# Side-chain swaps in a minibinder against a Chromobacterium KH domain-containing protein

The target was a KH domain-containing protein from Chromobacterium.

Target sequence, possibly a single domain of the protein: MATTIAQEIHRLKMLSNQIESLIKKETGANIEWTFRGQGNERFTISGTPDDVNAAVAFSAKMNSLRLEEPIVYDEELDTSFAYLCK

Starting minibinder sequence: SVERELADKAADVGHRLRVKVKVVYGKSNKDIVKMVEEADMLLILFLENPELLEHVVSAYENLKEAVLKSGDSEDVKEIADKIDKIIALAKQN

Here is the predicted structure of the unmutated complex.
């Protein structure tokens, strides 16, 4: 793998970790934050329903992010998925 | 646009796959979990860098091989099917 690809993977992991840590610190929620590209426009959050609800509320207040669609709940995984955009 | 919508669908399927793999393999096969995490990150980069198509396809094909070797349960079949869908969506973009 070229070092440029590895550098971008590392950058995205670092940014995701920073955002996840902030949300945990401010709300107590444990979620996974995923960028939907290299840009700063669209994101996906996953976690338990309560954690995702808290993280979505926090993101709306602090970053003016909004849901692209209603939060999706997967009963088998007991996991909610939120799709956010700027 | 249809191209952006297809990319969003690929990213969504990829994220849901990662969650499913972590549920199925999180305690039993950390190597498979690492493979799906790396494949998902390549998929994210590919959405804005189409020259990475071969890297994405290879990563998901390697993941599929490892998953199929791990067993033949319904979870294994479902994961393999999702991988095929991601590869197909990536090739459409």
């Amino acid at each position: 793998m070229a070092t440029t690809i590895a550098q971008e993977i590392h950058r995205l992991k670092m940014l995701s970790n920073q955002i996840e840590s902030l949300i945990k610190k401010e709300t107590g929620a444990n979620i996974e934050w995923t960028f939907r590209g290299q840009g700063n426009e669209r994101f996906t959050i996953s976690g338990t329903p309560d954690d995702v609800n808290a993280a979505v509320a926090f993101s709306a207040k602090m970053n003016s992010l909004r849901l692209e669609e209603p939060i999706v709940y997967d009963e088998e995984l007991d996991t909610s998925f939120a799709y956010l955009c700027k | 646009s249809v191209e952006r919508e297809l990319a969003d669908k690929a990213a969504d399927v990829g994220h849901r796959l990662r969650v499913k793999v972590k549920v199925v393999y999180g305690k039993s096969n950390k190597d498979i979990v690492k493979m799906v995490e790396e494949a998902d990150m390549l998929l994210i980069l590919f959405l804005e860098n189409p020259e990475l198509l071969e890297h994405v396809v290879s990563a998901y094909e390697n993941l599929k091989e490892a998953v199929l070797k791990s067993g033949d349960s319904e979870d294994v079949k479902e994961i393999a099917d999702k991988i095929d869908k991601i590869i197909a969506l990536a090739k459409q973009n």

All structures and binding effects below were computed, and would need experiments to confirm them.

## Binder helices 1 and 2 across the target surface

In the first mutant, the binder swaps p.Val19Tyr and p.Met41Leu lowered predicted binding. Val19, on helix 1, had rested against target Leu77, Thr79 and Phe81, and Met41, on helix 2, against target Ile9, Leu12 and Lys13. Either largely nonpolar patch may have been sensitive to side-chain shape, but the mutant could not be placed reliably. The starting sequence remained the working design.

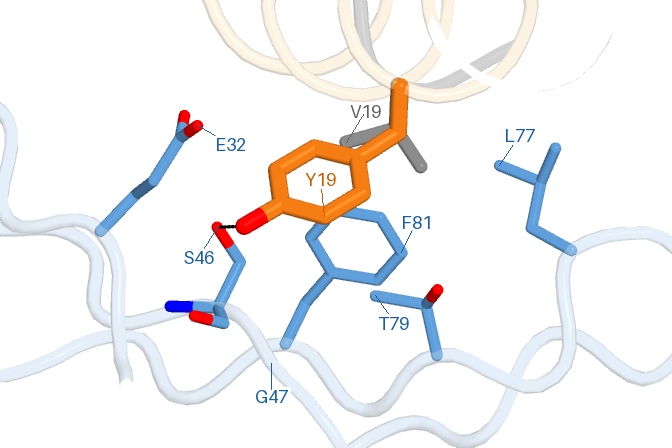
Binder swap p.Val19Tyr, with the old side chain in gray, the new one in orange, and target residues including Leu77, Thr79 and Phe81 in blue. The close-ups each come from a single predicted structure, whose polar contacts are dashed; the text goes by what most predictions agree on, which may be fewer bonds.

A single change was made to the binder, p.Val23Tyr, and predicted binding was essentially unchanged. Val23, on helix 1, had only grazed target loop residue Leu77, whereas the larger tyrosine packed against it. This added contact apparently offered little, and the swap was not kept.

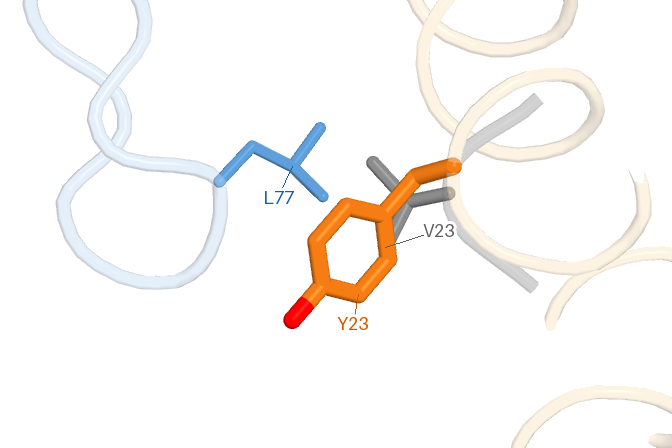
Binder swap p.Val23Tyr beside target Leu77.

The p.Leu47Tyr swap was of interest because it severely impaired modelled binding. Binder Leu47, on helix 2, had made only glancing contact with target Arg36, and the mutant had no dependable bound structure. The contacts therefore did not explain so large a loss, and leucine was retained.

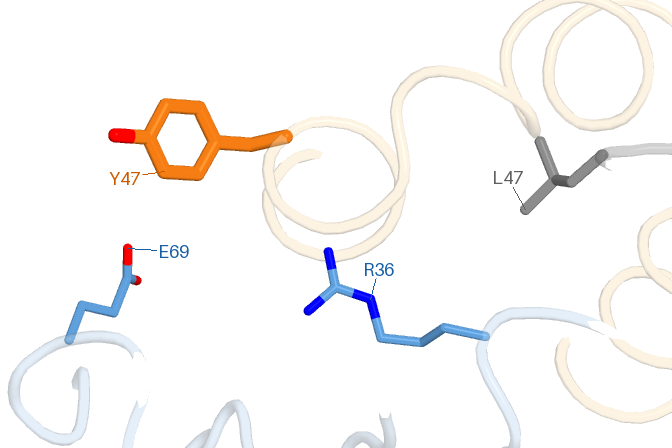
Binder swap p.Leu47Tyr, overlaid on the working design's pose, with target Arg36 and Glu69.

According to the prediction, p.Arg16Gln with p.Leu42Phe made the binder worse at holding the target. Binder Arg16 had lain against target Phe81, and binder Leu42 against target Ile9. Glutamine may have covered the aromatic ring less well, or phenylalanine may have crowded the target helix, but the mutant's placement was too uncertain to tell. Neither swap was kept.

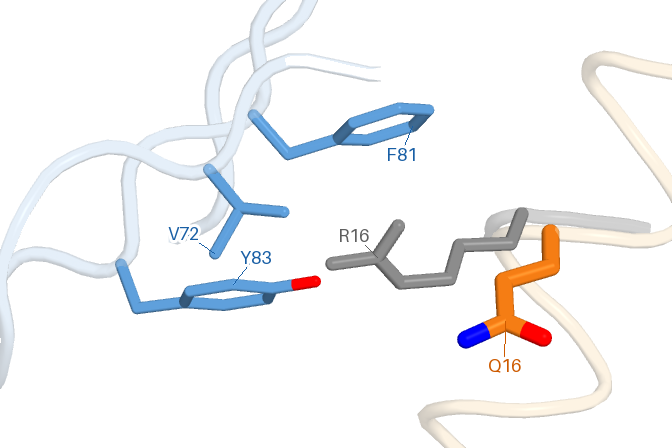
Binder swap p.Arg16Gln with target Val72, Phe81 and Tyr83.

Introduced into the working design, p.Met41Glu and p.Leu45Glu impaired computed binding and were set aside. Both original side chains had packed on target Ile9 and Leu12, with binder Leu45 also reaching target Glu8 and Gln38. No trustworthy arrangement emerged for the mutant, although burying carboxylates against this mostly nonpolar helix face would plausibly be costly.

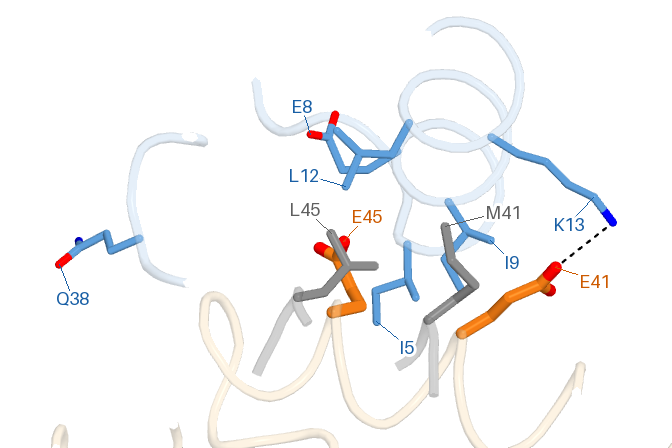
Binder swaps p.Met41Glu and p.Leu45Glu with target Glu8, Ile9, Leu12, Lys13 and Gln38.

Here p.Glu48Ile and p.Asp75Arg together lowered predicted binding and were dropped. Binder Glu48 had packed on target Gly37 and Gln38 and hydrogen-bonded to the latter's backbone, while binder Asp75 had sat near the like charge of target Glu76. Losing the hydrogen bond may have outweighed any relief of repulsion, though the new contacts could not be assigned.

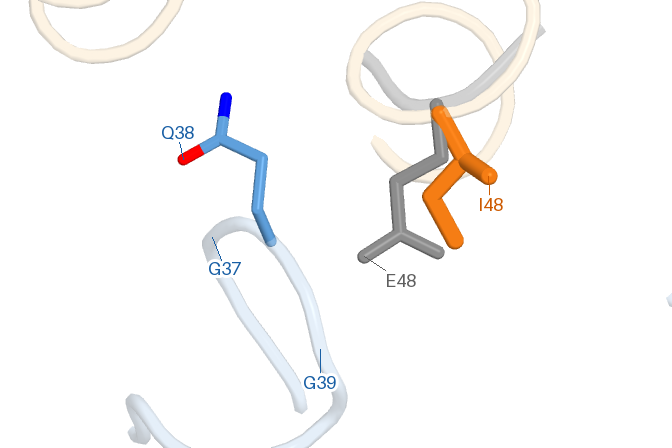
Binder swap p.Glu48Ile with target Gly37, Gln38 and Gly39.

The binder next received p.Arg18Asn and p.Leu42Ile, and the modelled outcome was a steep decline. Binder Arg18 had formed a salt bridge with target Glu32 and a hydrogen bond with target Thr34, and binder Leu42 had met target Ile9. A short, neutral asparagine could not supply that bridge, but the paired swap and an unresolved binding geometry left the cause open. The working design stood.

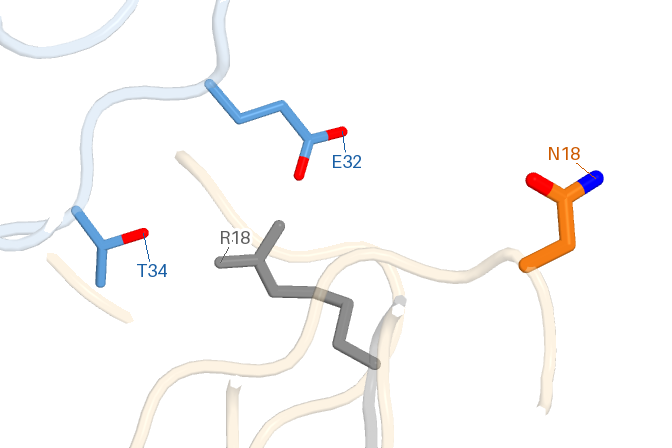
Binder swap p.Arg18Asn, overlaid on the working design's pose, with target Glu32 and Thr34.

The p.Val23Lys swap merited attention because it improved predicted binding. Where valine had just brushed target Leu77, lysine packed on that residue and hydrogen-bonded to its backbone. Binder His15 also gained contact with target Thr34. Since tyrosine had added packing here without benefit, the useful feature was probably a flexible chain ending in a donor able to reach the backbone. Lys23 entered the working design.

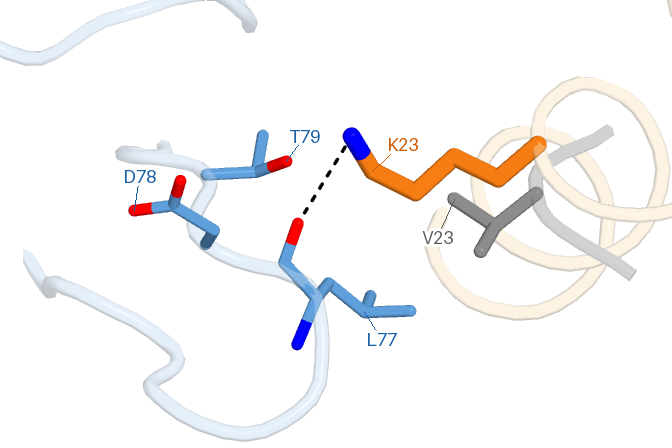
Binder swap p.Val23Lys with target Leu77, Asp78 and Thr79.

## The target strands and the adjoining Arg36 loop

By the calculation, p.Ile44Val left the binder about as good at holding the target as before, and it was not adopted. The smaller valine kept contact with target Arg36 and Gly37 but no longer reached target Phe35. Binder Asp12 meanwhile exchanged its hydrogen bond to target Tyr83 for a salt bridge with target Arg36. The site seemed to tolerate a modest trim.

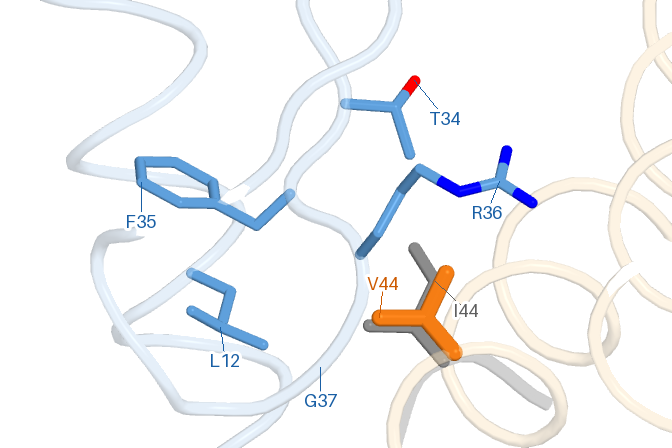
Binder swap p.Ile44Val with target Phe35, Arg36 and Gly37.

Placed in the working design, p.Arg4Tyr and p.His55Ser did not appreciably alter predicted binding and were not retained. Binder Arg4 had been near the like charge of target Arg42, and binder His55 had packed on target Ile5. Neither replacement held a persistent contact, and binder Leu45 lost its packing on target Leu12. Either both positions mattered little, or reduced repulsion offset reduced packing.

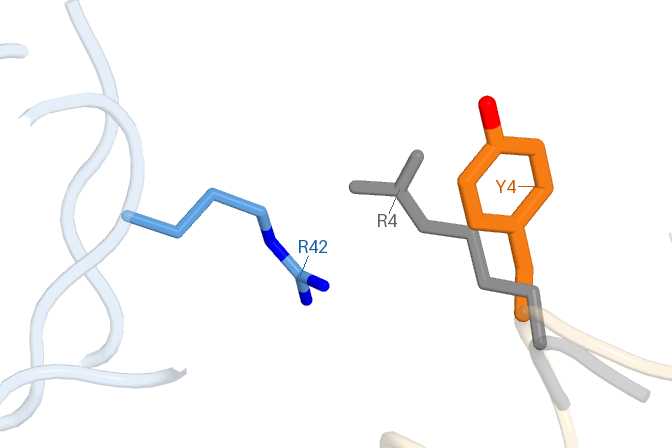
Binder swap p.Arg4Tyr beside target Arg42.

Here p.Asp12Leu and p.Val19Lys sharply lowered computed binding and were discarded. Binder Leu12 packed on target Arg36 and Tyr83 but lacked aspartate's hydrogen bond to the tyrosine. Binder Lys19 gained a salt bridge to target Glu32 and a hydrogen bond to target Ser46, keeping contact with target Phe81 while leaving target Leu77 and Thr79. Among other shifts, the hydrogen bond from binder Lys23 moved from the backbone of target Leu77 to that of target Glu76. The new polar contacts may not have repaid the lost packing and the cost of partly burying a charge.

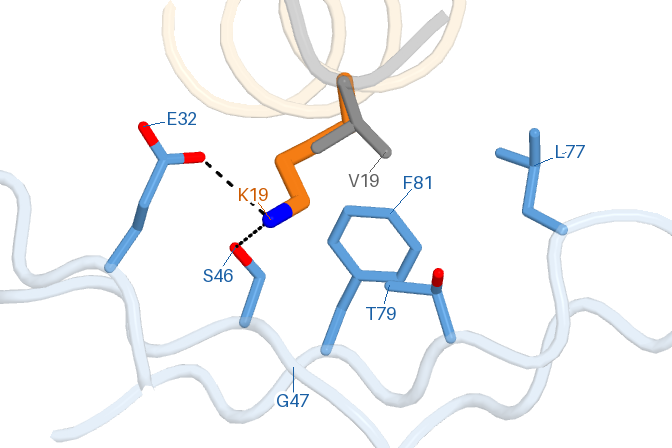
Binder swap p.Val19Lys with target Glu32, Ser46, Leu77, Thr79 and Phe81.

Two changes were made to binder helix 1, p.Ala11Met and p.His15Ile, and the predicted outcome was a large improvement. Ile15 preserved histidine's packing on target Thr34 and Thr44 and added target Phe81. Met11 lightly touched target Thr34, Phe35 and Arg36, where alanine had skimmed only the arginine, and binder Leu45 lost contact with target Leu12. A branched nonpolar side chain plausibly suited the threonine methyl groups and aromatic ring of these strands, although neither swap was tested alone. Both joined the working design.

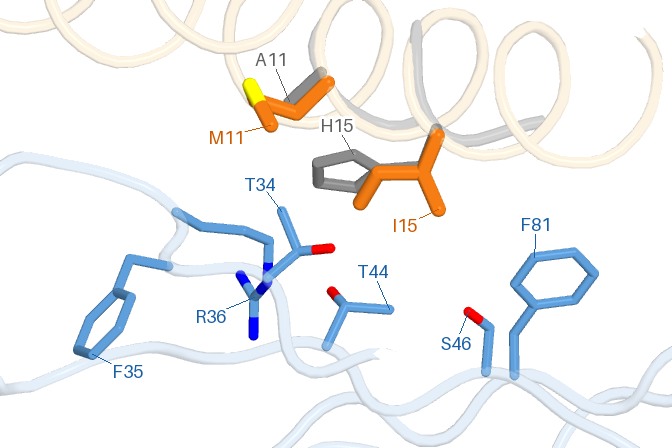
Binder swaps p.Ala11Met and p.His15Ile with target Thr34, Phe35, Arg36, Thr44 and Phe81.

The pairing of p.Arg18Gln and p.Lys22Arg was informative because it impaired modelled binding. Binder Arg22 reproduced lysine's packing and salt bridge with target Glu32. Binder Gln18, however, lost both the bridge to that glutamate and the hydrogen bond to target Thr34. This made position 18 the likelier source of the decline, which came despite new packing of binder Asp12 on target Tyr83. Neither swap was carried forward.

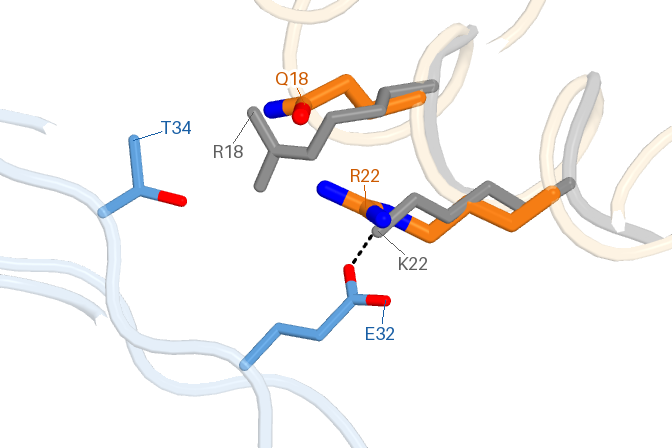
Binder swaps p.Arg18Gln and p.Lys22Arg with target Glu32 and Thr34.

## The target helix, Gln38 and the charged strand residues

According to the prediction, p.Arg18Met with p.Leu45Glu made the binder much worse at holding the target. Binder Met18 had only marginal contact with target Glu32 and Thr34 in place of arginine's polar bonds. Binder Glu45 lost leucine's packing on target Ile9 and lay against the like charge of target Glu8. It hydrogen-bonded to target Gln38, while binder Asn49 ceased to do so. Both swaps plausibly hurt, despite a new salt bridge between binder Glu37 and target Lys13, and both were dropped.

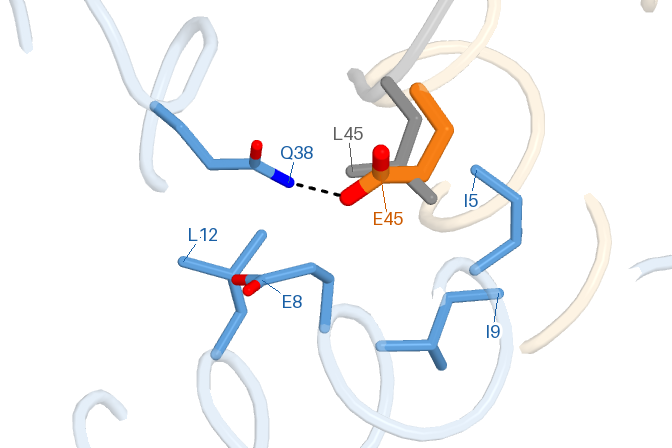
Binder swap p.Leu45Glu with target Ile5, Glu8, Ile9, Leu12 and Gln38.

Swapped into the working design, p.Asp8Tyr and p.Met11Gln left expected binding about level and were not taken up. Binder Tyr8 traded a salt bridge with target Arg42 for packing on that residue and target Arg36, which binder Gln11 also packed against. Binder Asp12 switched from target Tyr83 to a salt bridge with target Arg36, and binder Arg4 no longer sat close to target Arg42. Gains and losses around the arginines may have balanced.

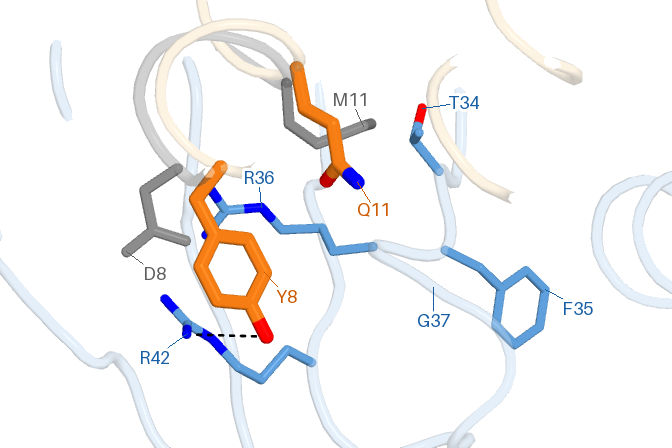
Binder swaps p.Asp8Tyr and p.Met11Gln with target Thr34, Phe35, Arg36 and Arg42.

In this mutant, p.Leu45Glu and p.Leu52Ser lowered predicted binding, so both leucines stayed. Binder Glu45 gave up packing on target Glu8 and Ile9 for contact with target Ile5, and again replaced binder Asn49 as a hydrogen-bond partner of target Gln38. Binder Ser52 scarcely reached target Ile5, on which leucine had packed. Reduced nonpolar cover of the target helix was a reasonable explanation.

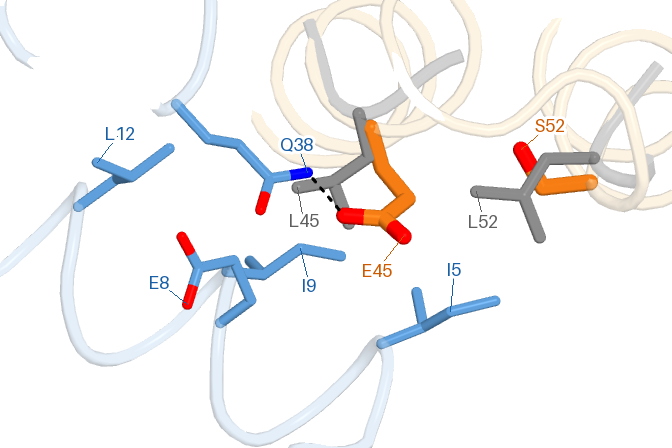
Binder swaps p.Leu45Glu and p.Leu52Ser with target Ile5, Glu8, Ile9 and Gln38.

The binder was then given p.Lys22Leu and p.Asn49Phe, and the computed result was a large decline. Binder Leu22 lost lysine's salt bridge and close packing with target Glu32. Binder Phe49 lay against target Gln38 without asparagine's hydrogen bond, and binder Asp12 again turned from target Tyr83 to target Arg36. Each swap removed a partner from a polar target side chain, so either could have contributed. The working design was unchanged.

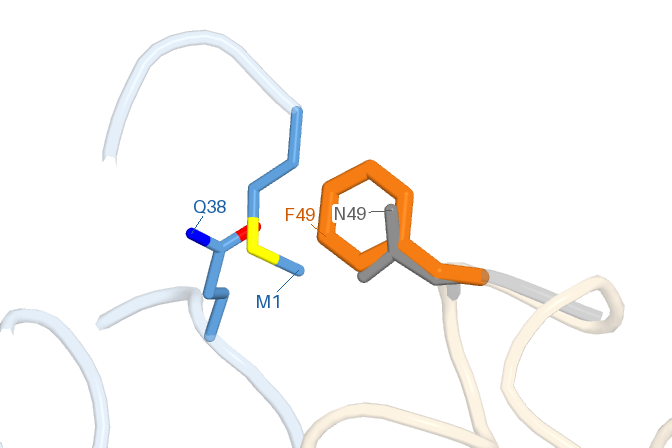
Binder swap p.Asn49Phe with target Met1 and Gln38.

The p.His55Lys swap was worth noting because it hardly moved predicted binding. In the working design, His55 on helix 3 had only a faint contact with target Ile5, and lysine made no lasting contact at all. As with the earlier serine, this suggested a peripheral position. Histidine was kept.

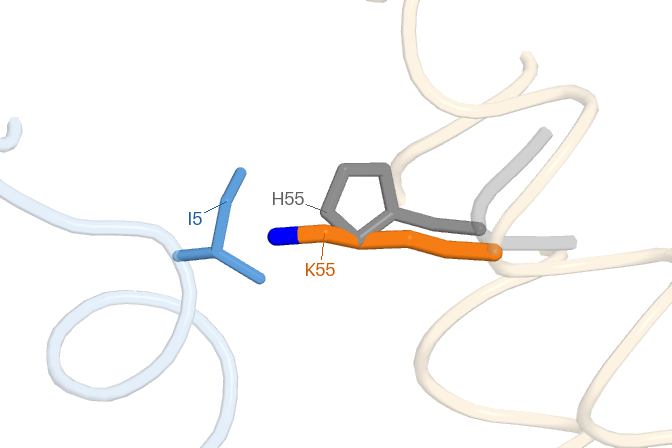
Binder swap p.His55Lys beside target Ile5.

In the model, p.Asp40Leu with p.Glu48Asp made the binder better at holding the target. Binder Leu40 just reached target Thr34, where aspartate had made no stable contact. The shorter binder Asp48 kept its packing and backbone hydrogen bond with target Gln38 but released target Gly37. Binder Met11 and Leu47 gained packing on target Arg36 and Gly37, respectively, while binder Lys22 and Leu45 lost packing on target Glu32 and Ile9. Removing a charge or shortening a side chain may have let the target loop settle closer, but the effects were not separated. Both swaps were kept.

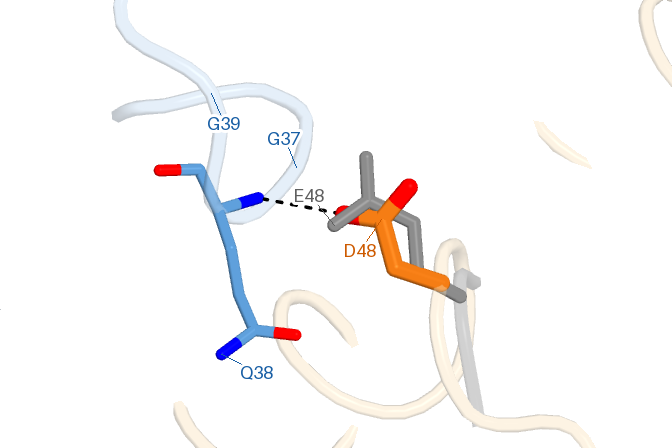
Binder swap p.Glu48Asp with target Gly37, Gln38 and Gly39.

## The interface as a whole

The best design of the series carried p.Ala11Met, p.His15Ile, p.Val23Lys, p.Asp40Leu and p.Glu48Asp. Its predicted binding was far better than that of the starting design, and its interface was modelled with confidence.

Final sequence: SVERELADKAMDVGIRLRVKVKKVYGKSNKDIVKMVEEALMLLILFLDNPELLEHVVSAYENLKEAVLKSGDSEDVKEIADKIDKIIALAKQN

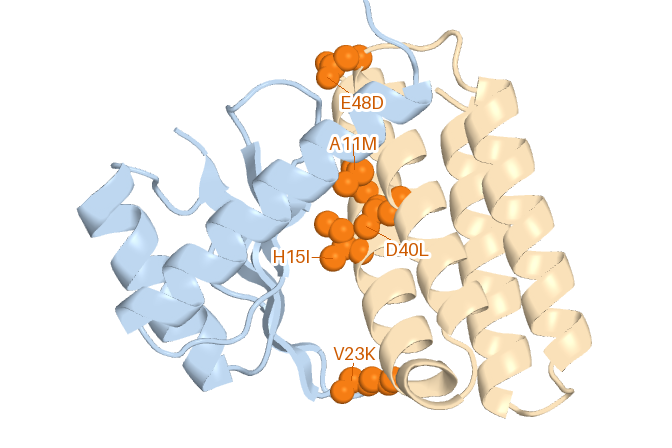
The whole final complex, with the target in pale blue, the binder in pale orange, and side chains that differ from the start as orange spheres.

On binder helix 1, the predictions favored a nonpolar center flanked by basic residues. Binder Ile15 and Val19 together covered target Thr34, Thr44, Leu77, Thr79 and Phe81. Binder Arg18 and Lys22 paired with target Glu32, binder Arg16 paired with target Asp74, and binder Lys23 reached the backbone of target Leu77.

On helix 2 and the following loop, they favored nonpolar Met41, Leu42, Leu45 and Leu52 against the target helix, and aliphatic side chains at positions 44 and 47 beside target Gly37. Short polar residues, binder Asp48 and Asn49, supplied hydrogen bonds to target Gln38. Binder Met11 and Leu40 each belonged to a favorable pair, while positions 4, 8, 11, 44 and 55 accepted some variation with little predicted effect.

Because most swaps were paired, the cautions for individual binder positions remained inferences. The predictions argued against glutamate facing the target helix, tyrosine or lysine at position 19, tyrosine at 47, loss of positive charge at 18 or 22, and nonpolar replacements at 48 or 49. Overall, they favored aliphatic side chains on the target's nonpolar patches, with polar partners preserved for target Glu32 and Gln38.